# Designing a nanobody against a bacterial toxin

A binder for this site on a bacterial toxin must cover exposed methionine, leucine, tryptophan and valine side chains while accommodating the acids, bases and open backbone around them. Burying nonpolar surface is favorable, but polar groups that lose their water need new partners.

Toxin sequence: MSPPAYRLTKAAEDDLARLYEWGIDHFGAEAADIYYDRMITRLESIAEEPMLWQSVDHIRPGYRRSVLKAHSIYYQIAAEHVLIVRILSRENPATSLPDAD

Starting nanobody sequence: AVQLQASGGGFVQPGGSLRLSCAASGFTGIILNTGWFRQAPGKEREFVSAIYNIDGSTYYADSVKGRFTISRDNSKNTVYLQMNSLRAEDTATYYCAAIEEVPLDDGDYDDKLYWGQGTQVTVSS

The predicted pose of the binder on its target:
Amino acid sequence: MSPPAYRLTKAAEDDLARLYEWGIDHFGAEAADIYYDRMITRLESIAEEPMLWQSVDHIRPGYRRSVLKAHSIYYQIAAEHVLIVRILSRENPATSLPDAD
Amino acid sequence: AVQLQASGGGFVQPGGSLRLSCAASGFTGIILNTGWFRQAPGKEREFVSAIYNIDGSTYYADSVKGRFTISRDNSKNTVYLQMNSLRAEDTATYYCAAIEEVPLDDGDYDDKLYWGQGTQVTVSS
């Protein structure tokens, strides 16, 4: 079995780092580690079954979304991998999504 | 707990047809999406088709476009896969999967993935 084929944009990497740092500051390292591990597991699930999670074409063409608690994971399906574009808090709607190519 | 019951598999000749069913029960939230996947021995599981509850849109793998049709009967919480013009390469165990949107107490929610048991489809002369 090959490893999951996903990549993060620079913005998504920054999103992930920000949510982890915030979690440490507010809930402590142990809780932040648990949530981070859940997020990584979700990214792997998305890459394994990218067509199953919700299409949000009606909001922004070419995007799909998976929701984990307070965060929405926005991604696109490219030819050879899944591209994780943003990991945004639920309270900040997807006006920050770039147009799909 | 959500349970998905996949059924309708069997033996069929090349060129024949089968209809698979995926019945959902035990959910407490909303079933957002249902999809079909298949796995032949020694191969990786592959996507076949999906239907999305919000707008009823459908998606198909290129290998099955024009031959397979996914549909939903909301009155029975059941999703169907009509498989026409079957070929030997369609032989596989077929699995359905679904995403449930589960609301949480604080206004957040989780999308949860569930898998059904497989149903065998064998296409042989």

All structures and effects on binding described here come from computation, not measurement. Each trial edits the reference, the best design so far. Edited positions belong to the nanobody, and numbering runs sequentially along each chain rather than following an antibody scheme.

## G107->Q

Problem: What happens when a glycine in CDR3, the third binding loop, becomes glutamine?

Solution: G107->Q is predicted to be harmless, and the start remains the reference. Either residue only grazes toxin R90. Elsewhere, nanobody Y59 loses a hydrogen bond to toxin S55 at no evident cost.

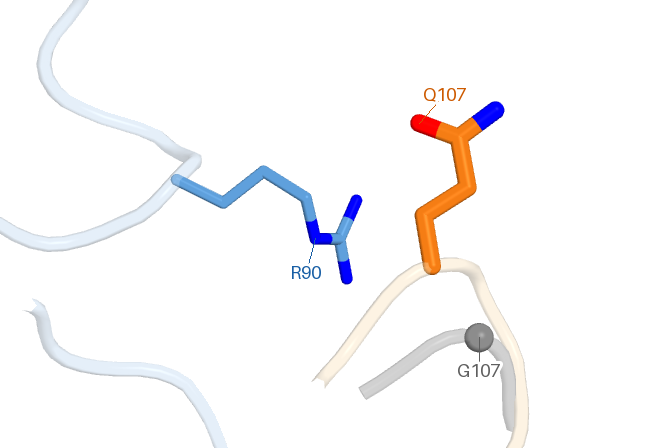
G107->Q beside toxin R90, with the old side chain gray, the new one orange and the target blue. Only one of the repeated predictions is pictured each time, with dashes for its possible hydrogen bonds; the text counts only contacts that most of the models share.

## E101->R

Problem: How does reversing this CDR3 charge affect binding?

Solution: E101->R gives a far better predicted binder, which becomes the reference. Glutamate has no stable contact, whereas arginine hydrogen-bonds to toxin Q54 and lies against V67. Its long stem and polar tip apparently outweigh both the like charge of nearby toxin R65 and the loss of nanobody Y59's bond to toxin S55.

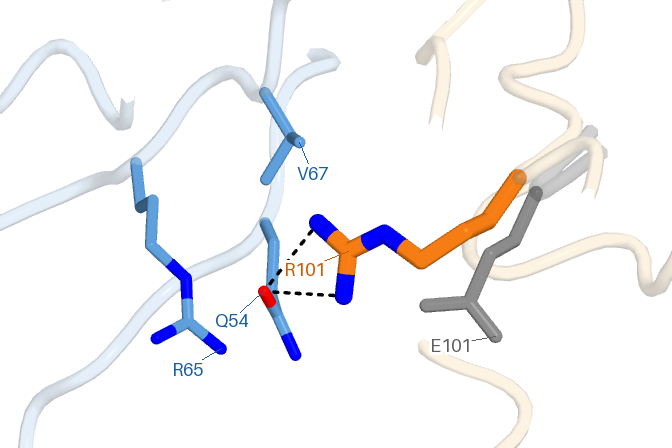
E101->R with toxin Q54, R65 and V67.

## R101->K

Problem: What if lysine supplies the positive charge here?

Solution: R101->K is predicted to impair binding greatly, so arginine stays. Lysine holds neither toxin Q54 nor V67. This suggests that arginine's reach and flat, hydrogen-bonding guanidinium group matter more than charge alone.

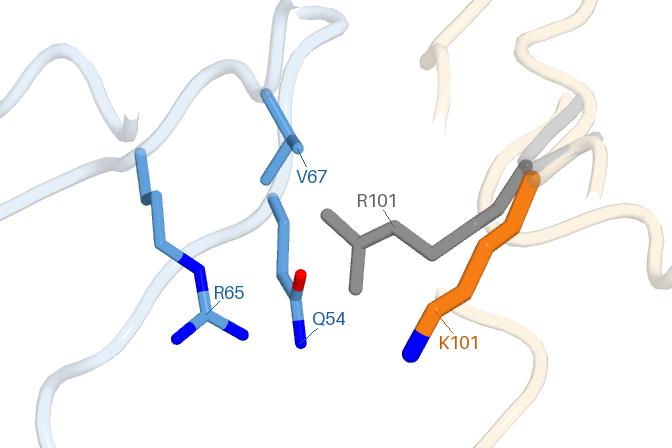
R101->K with toxin Q54, R65 and V67.

## Y109->F

Problem: What follows from removing this CDR3 tyrosine's hydroxyl?

Solution: Y109->F leaves predicted binding about the same, and the reference keeps tyrosine. Both residues form a backbone-to-backbone hydrogen bond with toxin K69, which needs no hydroxyl.

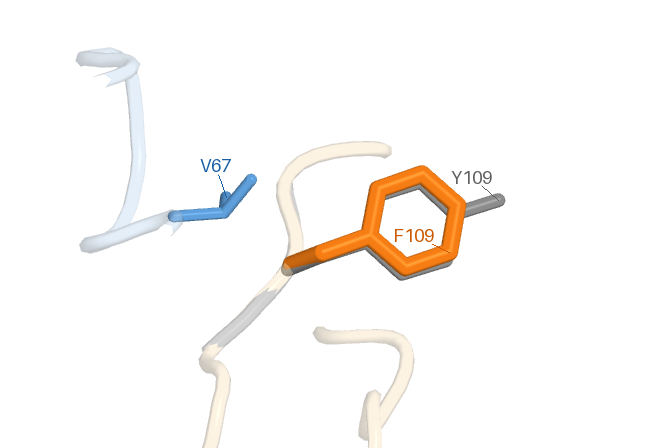
Y109->F with toxin V67.

## G35->L/R101->K

Problem: How does a leucine in CDR1 fare together with lysine at 101?

Solution: By the model, G35->L/R101->K is far less likely to bind, and the reference stands. Leucine rests against toxin L52, which glycine only skims, and other contacts shift both ways. Lysine again gives up toxin Q54 and V67. Since that edit is very harmful alone, it probably explains the result.

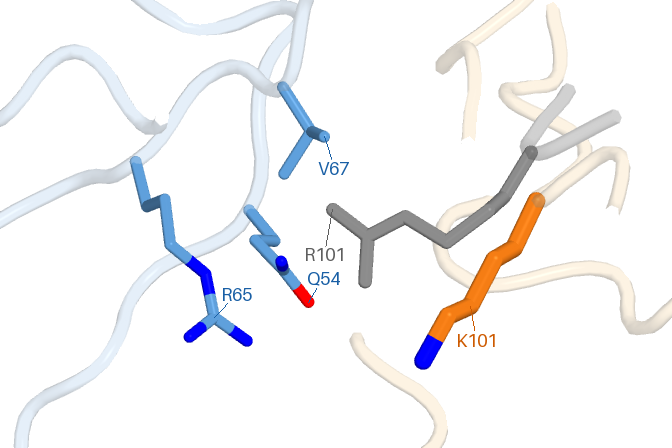
The R101->K edit of this pair, with toxin Q54, R65 and V67.

## Y52->D

Problem: What happens when a CDR2 aromatic becomes a small acid?

Solution: Y52->D is predicted to improve binding and is carried forward. Tyrosine hydrogen-bonds to toxin R64 and the M51 backbone and leans on S55, whereas aspartate merely brushes S55. Nanobody N33 also loses its bond to the backbone of toxin L52. These contact losses do not explain the gain.

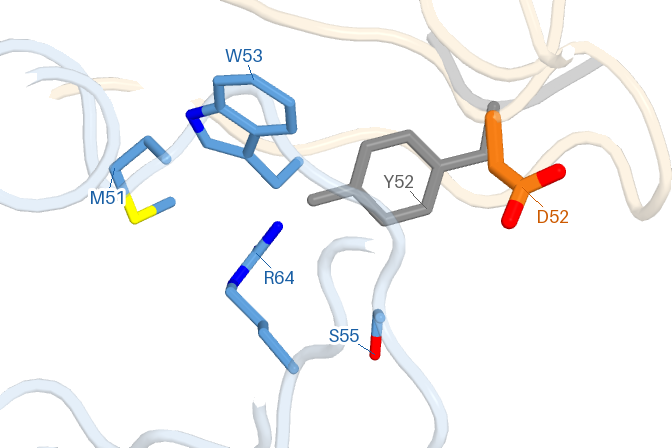
Y52->D with toxin M51, W53, S55 and R64.

## Y109->S/L113->N

Problem: What is the effect of placing two small polar residues in CDR3?

Solution: Y109->S/L113->N makes little predicted difference, and neither edit is kept. Serine preserves the backbone bond to toxin K69, so the ring seems dispensable. Asparagine keeps leucine's contact with toxin W53 but loses L52. Possibly in compensation, nanobody A97 meets toxin L52, and the backbone of nanobody D106 bonds to toxin R90.

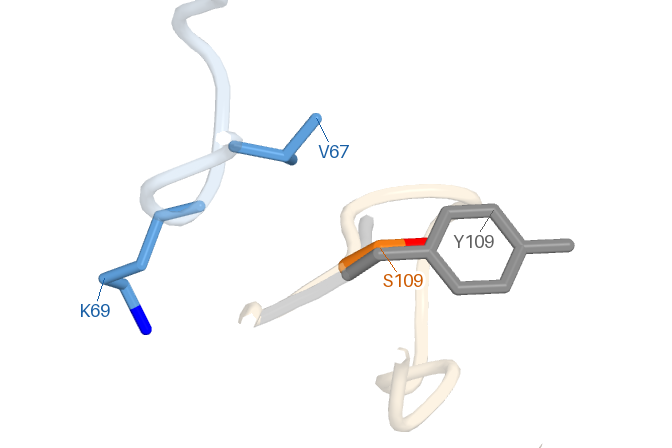
Y109->S with toxin V67 and K69.

## I99->K/G107->W

Problem: How does CDR3 respond to a lysine and a tryptophan at these positions?

Solution: I99->K/G107->W is a far poorer predicted binder and is set aside. The model cannot place it reliably, so its contacts are unknown. In the reference, isoleucine covers toxin L52 and W53, while glycine scarcely reaches R90. Burying a charge on that nonpolar patch is a plausible cause, but the tryptophan may contribute.

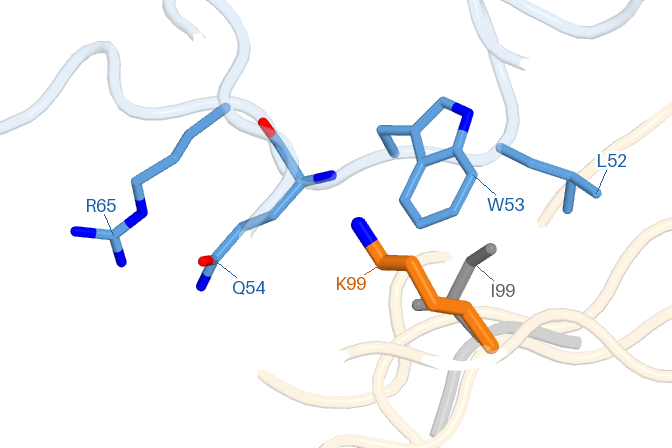
I99->K with toxin L52, W53, Q54 and R65.

## D111->I

Problem: What if this CDR3 aspartate becomes a branched hydrophobic residue?

Solution: D111->I is predicted to be very harmful, so aspartate remains. It nestles against toxin W53 and V67, bonds through its backbone to R42, and grips the V67 backbone with both main chain and side chain. The variant has no trustworthy modelled arrangement. Isoleucine cannot make the side-chain bond, and its branching may disturb the close fit.

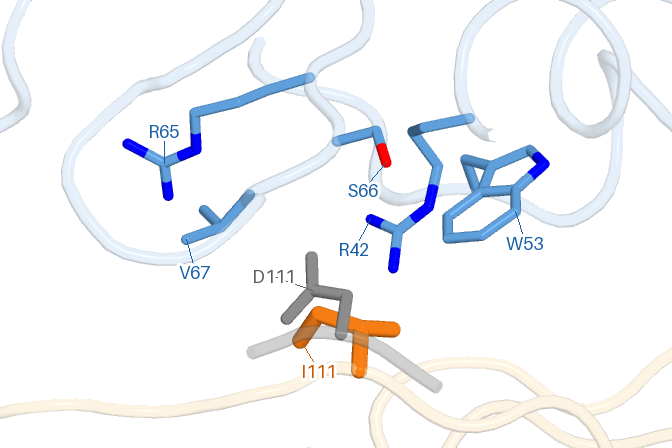
D111->I with toxin R42, W53, R65, S66 and V67.

## L113->N

Problem: What does asparagine at 113 do on its own?

Solution: L113->N is about as likely to bind as the reference, by the model, and is not adopted. Contact with toxin W53 survives while that with L52 goes. New hydrogen bonds from nanobody N33 to the backbones of both residues may offset the loss.

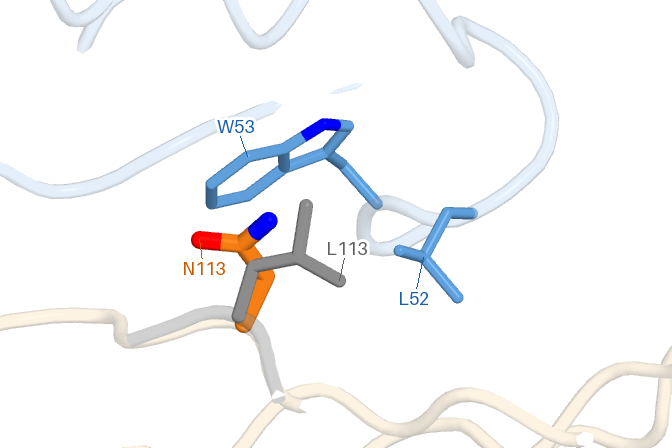
L113->N with toxin L52 and W53.

## T34->R/R101->Y

Problem: What results from arginine in CDR1 plus an aromatic at 101?

Solution: T34->R/R101->Y is predicted to impair binding severely, leaving the reference unchanged. Position 34 stays at the fringe of toxin L52. Tyrosine still touches toxin V67 but lacks arginine's hydrogen bond to Q54. That loss is the likelier cause, although the pair does not isolate it.

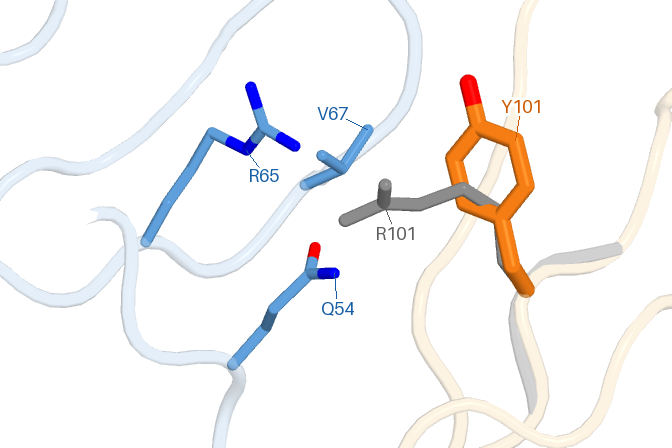
R101->Y with toxin Q54, R65 and V67.

## R101->M/G107->K

Problem: How does methionine at 101 combine with lysine at 107?

Solution: R101->M/G107->K yields a much poorer predicted binder and is dropped. The backbone at 107 gains a hydrogen bond to toxin R90, but methionine holds neither Q54 nor V67, and nanobody L32 also parts from Q54. A long nonpolar chain appears insufficient at 101.

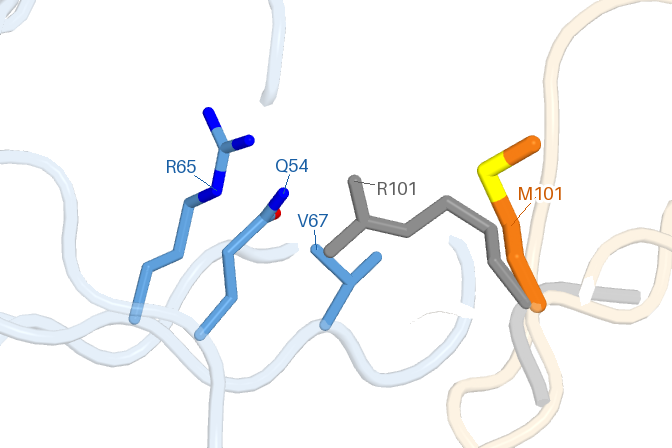
R101->M with toxin Q54, R65 and V67.

## D108->L/L113->K

Problem: What happens when CDR3 trades an acid for leucine and a leucine for lysine?

Solution: D108->L/L113->K is predicted to be helpful, and both edits enter the reference. Leucine at 108 stays against toxin K69 and A70, giving up aspartate's salt bridge to R90. Lysine at 113 still covers toxin L52 and W53, and adds salt bridges to E48 and E49 and a hydrogen bond to S45. Its hydrocarbon stem and charged tip seem suited to this border between nonpolar and acidic surface, though neither edit is tested alone.

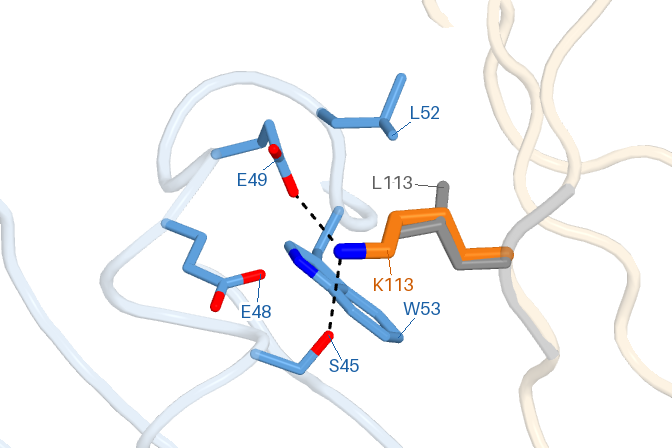
L113->K with toxin S45, E48, E49, L52 and W53.

## R101->E

Problem: How does the original glutamate perform in this reference?

Solution: With R101->E the nanobody is less likely to bind, by the model, so arginine is retained. The contacts with toxin Q54 and V67 vanish, as does nanobody L32's contact with Q54. Although opposite in charge to toxin R65, glutamate finds no lasting partner.

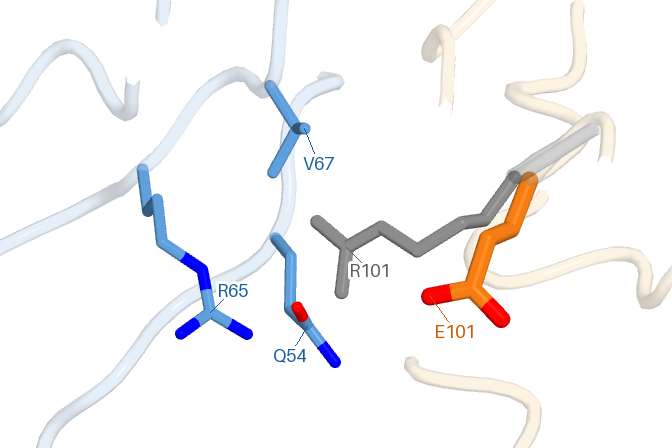
R101->E with toxin Q54, R65 and V67.

## D52->F/K113->F

Problem: What do phenylalanines at these CDR2 and CDR3 positions bring?

Solution: D52->F/K113->F is predicted to be highly harmful and is not kept. Position 52 still only brushes toxin S55. Phenylalanine at 113 lies against toxin E49, L52 and W53 but cannot form lysine's salt bridges or hydrogen bond. Nanobody Y59 and A97 also lose toxin M51 and L52, respectively. The missing polar bonds probably matter, but either edit could contribute.

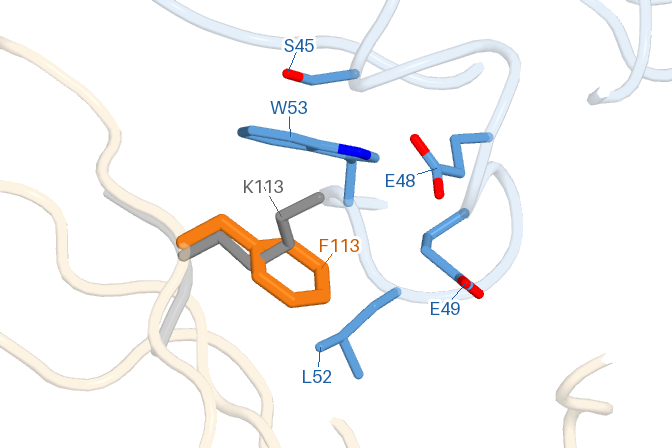
K113->F with toxin S45, E48, E49, L52 and W53.

## L32->I/D111->S

Problem: What comes of a leucine isomer in CDR1 alongside serine at 111?

Solution: L32->I/D111->S makes a far poorer predicted binder, and the reference holds. Isoleucine loses leucine's contact with toxin Q54. Serine preserves the hydrogen bonds to toxin R42 and V67 but no longer fits snugly against W53 and V67, and nanobody R101 also slips off V67. Hydrogen bonds alone may not suffice at 111, although the two edits' effects cannot be separated.

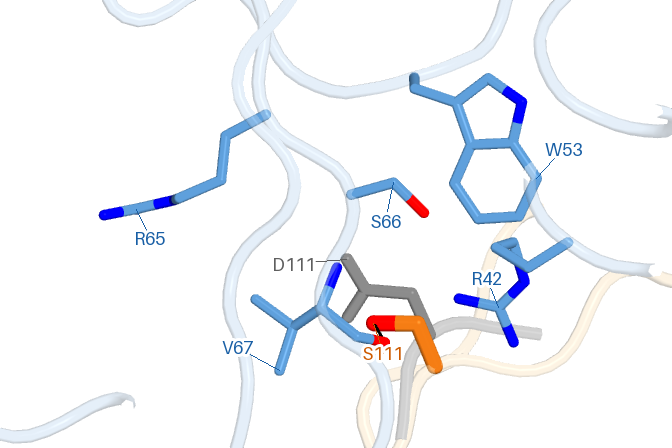
D111->S with toxin R42, W53, R65, S66 and V67.

## E101->R/Y52->D/D108->L/L113->K

The best design overall carries these edits. It is a far better predicted binder than the start, and its interface is modelled with confidence.

Final nanobody sequence: AVQLQASGGGFVQPGGSLRLSCAASGFTGIILNTGWFRQAPGKEREFVSAIDNIDGSTYYADSVKGRFTISRDNSKNTVYLQMNSLRAEDTATYYCAAIERVPLDDGLYDDKKYWGQGTQVTVSS

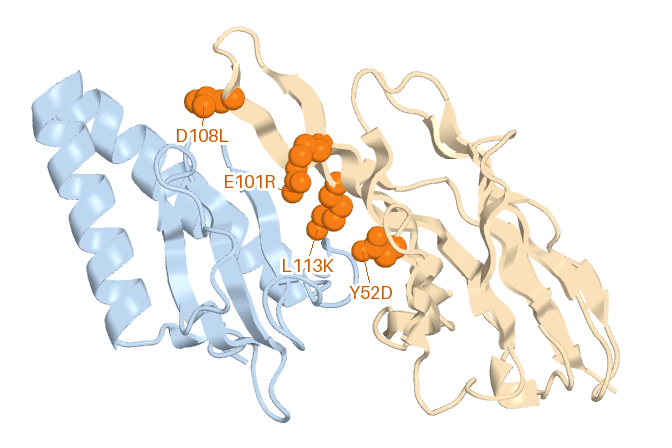
The final complex, with the toxin pale blue, the nanobody pale orange and side chains that differ from the start as orange spheres.

## What this target wants from a binder

The predictions favor nonpolar cover for toxin M51, L52 and W53, supplied by nanobody F37, F47, Y59, A97 and I99. Around it, they favor side chains that combine a close fit with polar bonds: arginine at 101 for toxin Q54 and V67, aspartate at 111 for toxin W53 and the V67 backbone, and lysine at 113, tested with leucine at 108, for toxin S45, E48 and E49. Nanobody D110 and R45, never varied, add salt bridges to the toxin's R38 and R42 and to its E49, respectively.

Aspartate is preferred to tyrosine at nanobody position 52, for unclear reasons. Position 109 bonds through its backbone and tolerates both phenylalanine and serine, while 107 tolerates glutamine.

The predictions argue against replacing R101, even with lysine, or putting isoleucine at 111. Paired edits also suggest, less firmly, avoiding a charge at 99, serine at 111 and phenylalanine in place of K113.